Interviewer: How does a nanobody grip a surface where histidines and charged side chains sit among small nonpolar patches? That is the problem posed by this site on a Nocardia homolog of the transcriptional repressor SmtB.

The target sequence is: MGEPQSTKGSPVQRGQLALRGVDIRAWARRFDLLSDPGRLEILLCLHRCPGITVGELAAATGRTENSISQALRVLRHENFITSTRMGRAVANHLDDPIIHEVLHNIGATHD

The starting nanobody is: QVQLQESGGGLVQPGGSLRLSCAASGTGSLGYGVGWYRQAPGKERELVASINDDGRTMYAESVEGRFTISRDNVKNTLYLQMNSLKPEDTAMYYCRDFYYGSWGQGTQVTVSS

Designer: Every structure and binding effect here is computed, not measured. Each variant is built on the best design so far, the parent. Numbering runs sequentially along each chain, without an antibody scheme, and swaps are always in the binder.

Interviewer: Take M58->L with Y99->N. In CDR2, M58 rests on target M86 and A91. In CDR3, Y99 lies against target H47 and T109, its backbone hydrogen-bonding to H47 and H104. Should I prioritize this variant?

Designer: Yes, predicted binding rises greatly, and it becomes the parent. L58 keeps only target M86. N99 hydrogen-bonds to the backbone of target H47, bonds through its own backbone to H100, and touches H110, which binder Y32 now also reaches. A small amide may suit these histidines better than a bulky ring, though the swaps aren't separated.

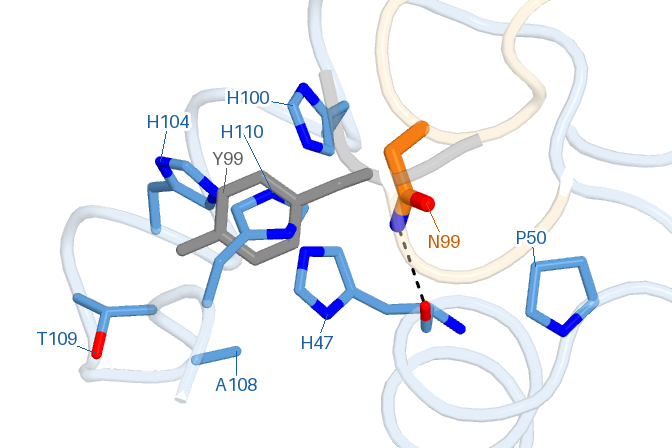
Y99->N, with the old side chain gray, the new one orange, and target residues including H47, H100 and H110 blue. Only one of the repeated predictions is pictured each time, with dashes for its possible hydrogen bonds; some don't hold up in repeat predictions, and the text doesn't count them.

Interviewer: Consider Y32->E with N52->T. Y32, in CDR1, contacts target H47, R48, P50 and H110 and hydrogen-bonds to the T109 and D111 backbone. N52, in CDR2, bonds to the backbone of target P50. True or false: this binds less well than the parent.

Designer: True, far less well in the prediction, so the parent stays. No reliable bound arrangement emerges. Glutamate probably cannot replace the ring's broad surface, and threonine may not reach the target backbone.

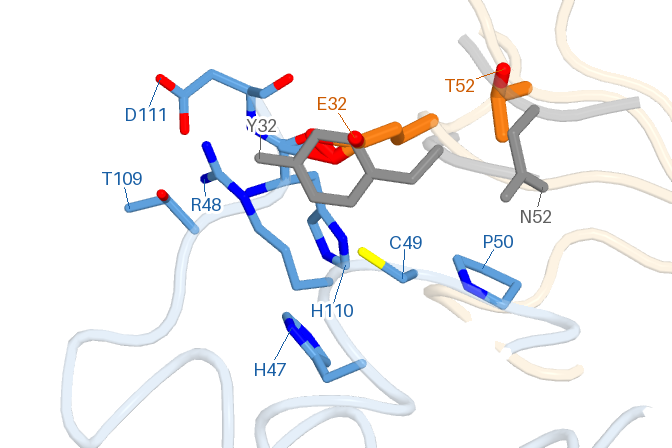
Y32->E and N52->T beside target H47, R48, P50 and D111.

Interviewer: Y59 in CDR2 makes a backbone-to-backbone hydrogen bond with target G87, and R96 in CDR3 forms a salt bridge with target D95. Is Y59->N with R96->N better, worse or the same?

Designer: Much worse, as modelled, with no dependable placement. Asparagine can still make a backbone bond but has no charge, so I suspect the lost salt bridge.

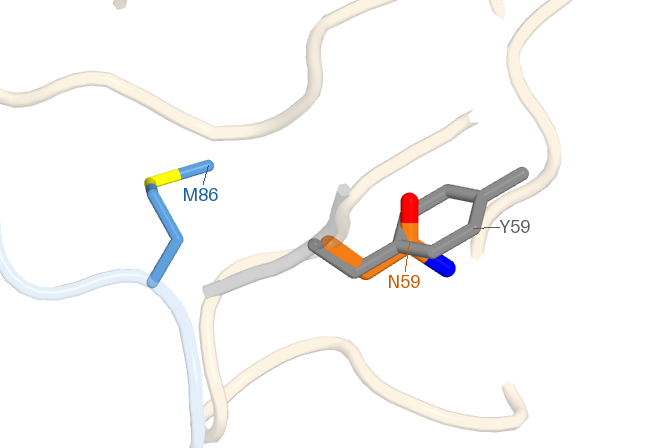
Y59->N near target M86, with the variant laid onto the parent's pose.

Interviewer: Binder N99 engages target H47, H100 and H110, and its neighbour Y100 leans on that same H110. Is N99->Y with Y100->F favourable or unfavourable?

Designer: Strongly unfavourable for predicted binding, and the new contacts are uncertain. Restoring tyrosine may cost the amide's hydrogen bond, although binder position 100 also loses its hydroxyl.

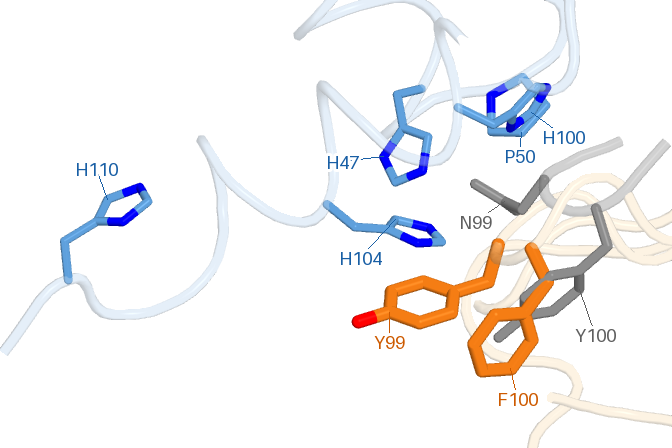
N99->Y and Y100->F with target H47, H100 and H110.

Interviewer: Y32 sits against the target's H47, R48 and P50 patch, while D53 in CDR2 pairs with the charge of R48. How would binding shift with Y32->L and D53->F?

Designer: It is expected to weaken sharply, with no convincing complex. Both replacements are nonpolar, so they presumably forfeit the tyrosine's hydrogen bonds and the salt bridge.

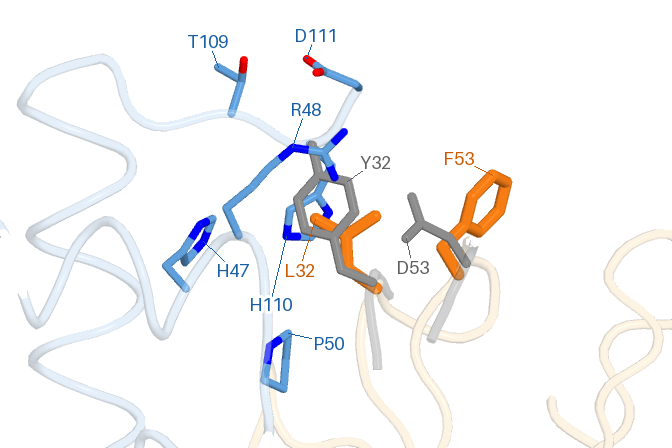
Y32->L and D53->F near target H47, R48 and P50.

Interviewer: Y32->W with D53->H alters that same ring contact and salt bridge at target R48. Is binding diminished?

Designer: Yes, heavily diminished in the prediction, and the binder's position is unresolved. Keeping an aromatic at 32 is not enough in this pair. Tryptophan may fit poorly, and mostly neutral histidine is a doubtful substitute for aspartate.

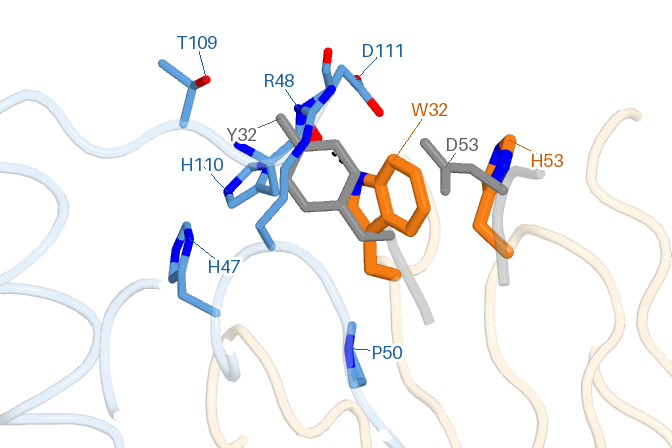
Y32->W and D53->H near target R48, P50 and H110.

Interviewer: D53 pairs with target R48, and F98 in CDR3 rests on target P50 and H93. Should I prioritize D53->S with F98->I?

Designer: No, predicted binding falls steeply, leaving no trustworthy contacts to read. Serine lacks the charge and isoleucine the flat ring, and either loss could matter.

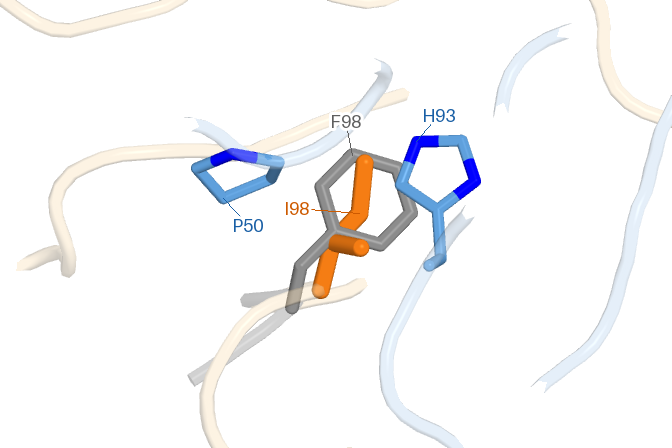
F98->I by target P50 and H93, with the variant laid onto the parent's pose.

Interviewer: N52 and N99 hydrogen-bond to the target backbone at P50 and H47, respectively. True or false: with N52->L and N99->Y, the binder falls short of the parent.

Designer: True, by a wide computed margin, and its placement is unclear. Both amides disappear, which may leave target backbone groups without partners.

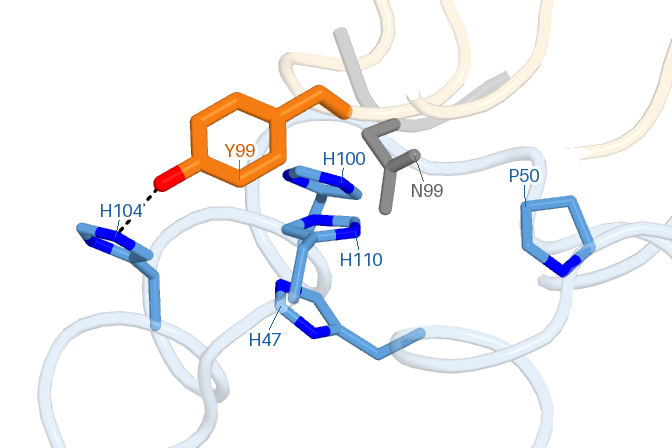
N99->Y among target H47, H100, H104 and H110.

Interviewer: And N99->Y with Y100->R? Both old residues touch target H110, and N99 also bonds to H47 and H100. Better, worse or the same?

Designer: Far worse, by prediction, without a well-defined complex. Tyrosine at 99 has now fared badly alongside different swaps, which casts suspicion on it without isolating it.

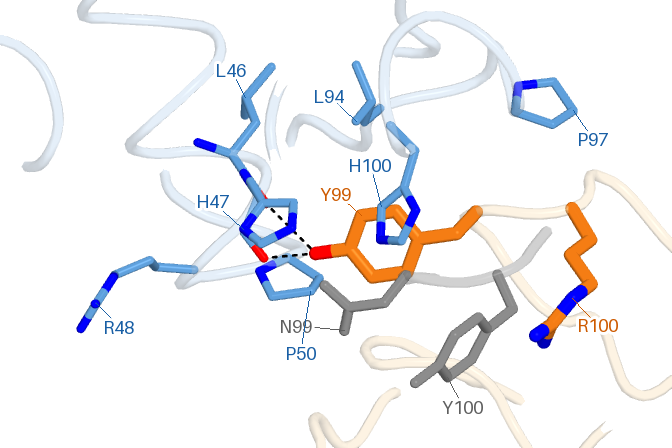
N99->Y and Y100->R with target H47, P97 and H100.

Interviewer: N99->W with Y100->T replaces the same pair beside target H110. Would you call that favourable or unfavourable?

Designer: Very unfavourable, as computed, and no firm geometry emerges. Tryptophan may be too large where asparagine fits, while threonine offers less surface than tyrosine.

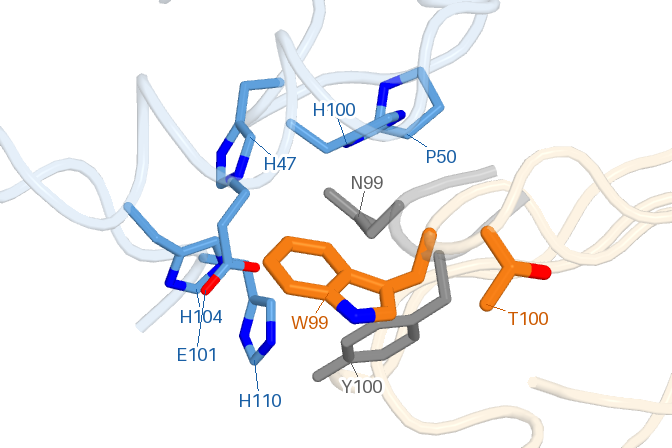
N99->W and Y100->T near target H47, H100 and H110.

Interviewer: N52 bonds to the backbone of target P50, and Y100 contacts target H110. How would binding respond to N52->L with Y100->S?

Designer: It would likely weaken a great deal, according to a prediction that cannot place the binder securely. Leucine's side chain cannot hydrogen-bond, and serine may be too short to reach the histidine.

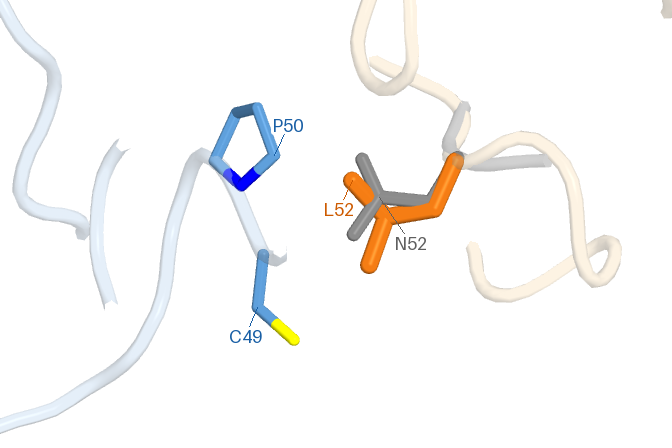
N52->L beside target C49 and P50, with the variant laid onto the parent's pose.

Interviewer: F98 lies on target P50 and H93, while G101 in CDR3 has no consistent partner. Is binding diminished with F98->W and G101->S?

Designer: No, predicted binding is enhanced, and this becomes the parent. W98 keeps target P50 and H93, and S101 now meets target P97. The larger ring may cover its patch more fully while serine adds a foothold, but neither earns the credit alone.

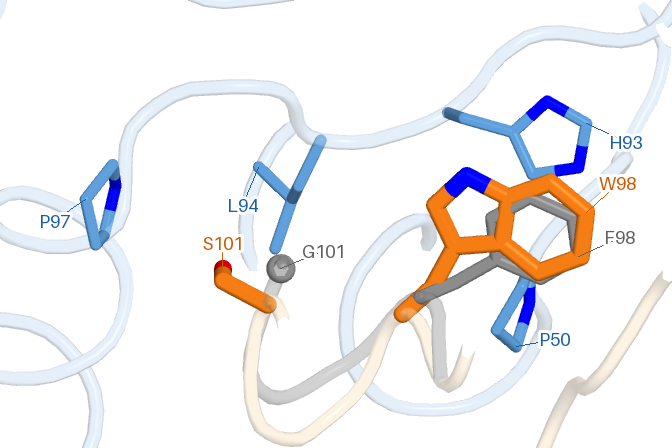
F98->W and G101->S with target P50, H93 and P97.

Interviewer: Y32 still contacts target H47, R48, P50 and H110, and D53 still pairs with R48. Should Y32->W with D53->E be a priority?

Designer: No, computed binding drops a long way, with no reliable fit. The charge is preserved, so glutamate's extra length or tryptophan's bulk and missing hydroxyl may be responsible.

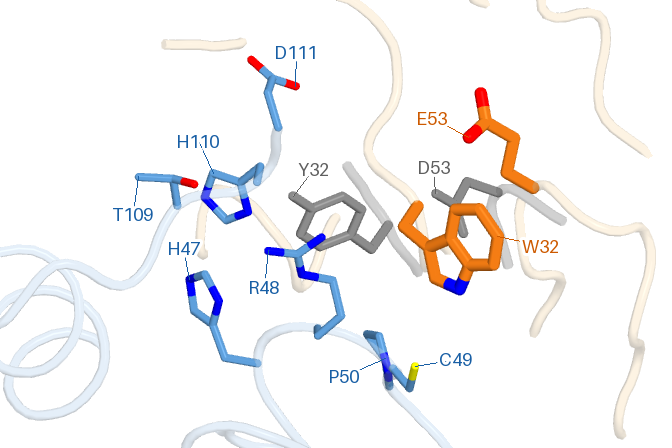
Y32->W and D53->E beside target H47, R48 and D111.

Interviewer: L58 touches target M86, and S101 touches target P97. True or false: with L58->M and S101->L, the binder holds less well than the parent.

Designer: False, it is predicted to bind better, and both swaps carry forward. M58 regains target A91 alongside M86, and L101 spreads across target D95, D96, P97 and H100. Fuller packing at either position could explain the gain, since even charged residues offer carbon surface.

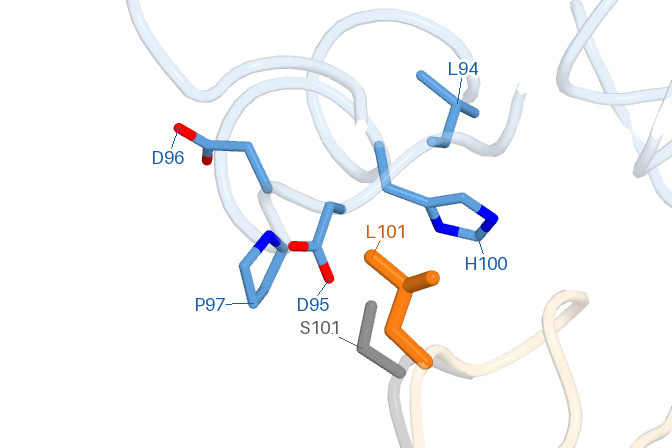
S101->L against target D95, D96, P97 and H100.

Interviewer: N52 bonds to the backbone of target P50, and L101 covers the patch around target P97. Is N52->Y with L101->D better, worse or the same?

Designer: Worse in the prediction, so the parent stands. Y52 contacts target P50, G51 and H93 and hydrogen-bonds to H93, but D101 keeps only H100. Binder Y32 trades target H47, R48 and H110 for C49, while M58 gains target A89 and N99 gains target P50. Aspartate may be repelled by target D95 and D96, and the new ring may shift the binder.

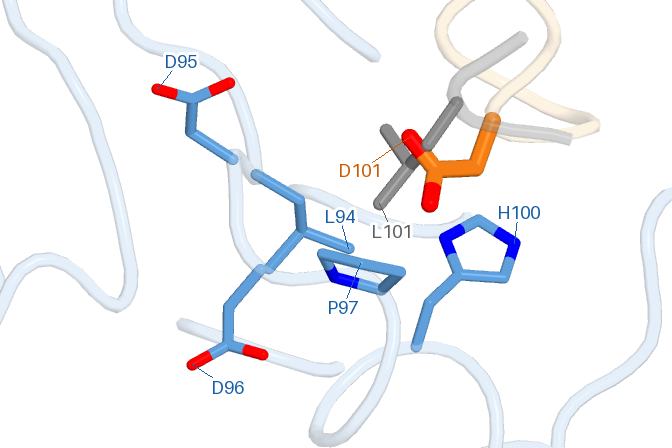
L101->D near target D95, D96, P97 and H100.

Interviewer: Binder R56, in CDR2, forms a salt bridge with target E56, and L101 sits over target P97 and its neighbours. Is R56->N with L101->Y favourable or unfavourable?

Designer: Markedly unfavourable, as modelled, and the interface is too uncertain to describe. Losing the charge pair could account for it, as could crowding by the tyrosine.

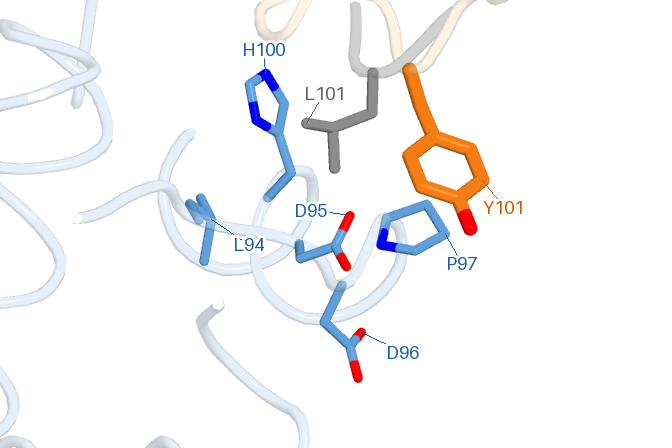
L101->Y beside target D95, P97 and H100.

Interviewer: M58 rests on target M86 and A91, and L101 on target D95, D96, P97 and H100. How would binding shift with M58->S and L101->F?

Designer: It is expected to weaken greatly. S58 keeps only target M86, yet F101 retains leucine's partners and adds target L94, and binder Y100 regains a contact with target H110 that the parent had lost. The contacts don't readily explain so large a drop. Serine may bury too little surface, or the ring may fit awkwardly.

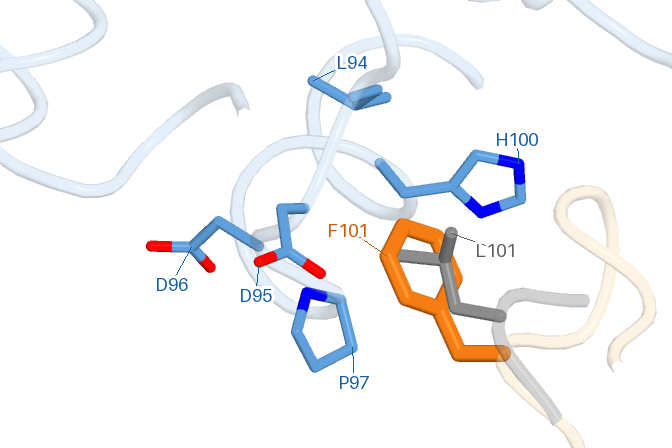
L101->F with target L94, D95, D96, P97 and H100.

Interviewer: N52 bonds to the backbone of target P50, and R56 pairs with target E56. Does N52->W with R56->T diminish binding?

Designer: Yes, predicted binding is severely diminished, with no credible bound arrangement. The pair probably sacrifices both polar links while adding bulk.

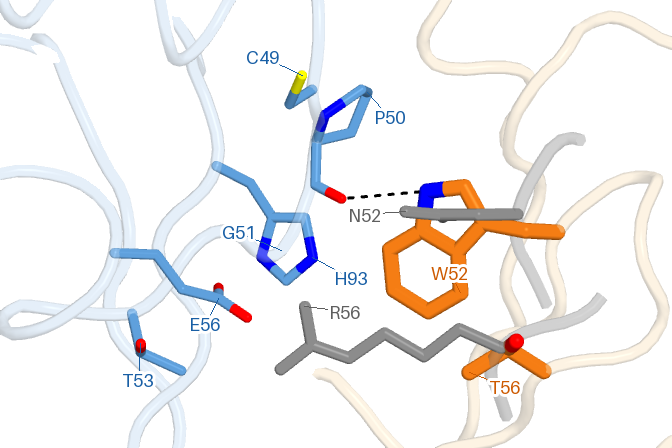
N52->W and R56->T near target P50, E56 and H93.

Interviewer: Which design comes out best overall?

Designer: The one carrying F98->W, Y99->N and G101->L, with methionine back at 58. Its predicted binding is far better than the start's, though the modelled interface is only moderately confident.

Its sequence is: QVQLQESGGGLVQPGGSLRLSCAASGTGSLGYGVGWYRQAPGKERELVASINDDGRTMYAESVEGRFTISRDNVKNTLYLQMNSLKPEDTAMYYCRDWNYLSWGQGTQVTVSS

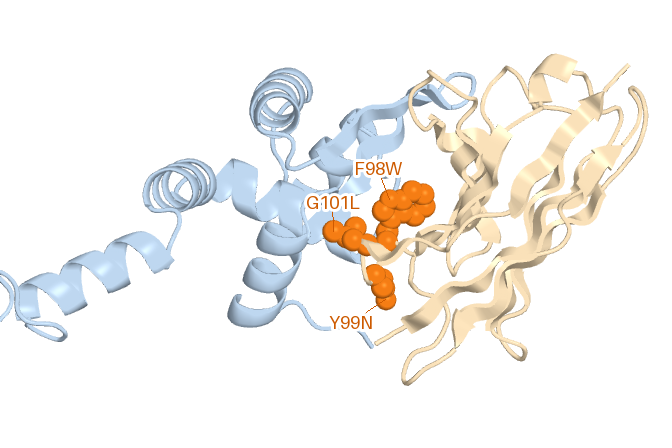
The whole final complex, with the target pale blue, the binder pale orange, and side chains that differ from the start as orange spheres.

Interviewer: So what does this target want from a binder?

Designer: In CDR3, the predictions favor a broad aromatic at 98 over target P50 and H93, a small amide at 99 beside target H100 and H110, and leucine at 101 on the patch around target P97. They also favor keeping Y32 against target H47, R48 and P50, and a long nonpolar side chain at 58, which shares target M86 with framework L47.

Around that packing, they favor preserving the polar links: binder D53 to target R48, R56 to target E56, R96 to target D95, N52 to the backbone of target P50, and the Y59 backbone to target G87.

They argue against replacing Y32 or N52, disturbing the salt bridges, shrinking 58 to serine, putting a large ring at 99, or putting an acid or aromatic at 101. Because every variant pairs its swaps, each of these preferences is an inference from combined effects.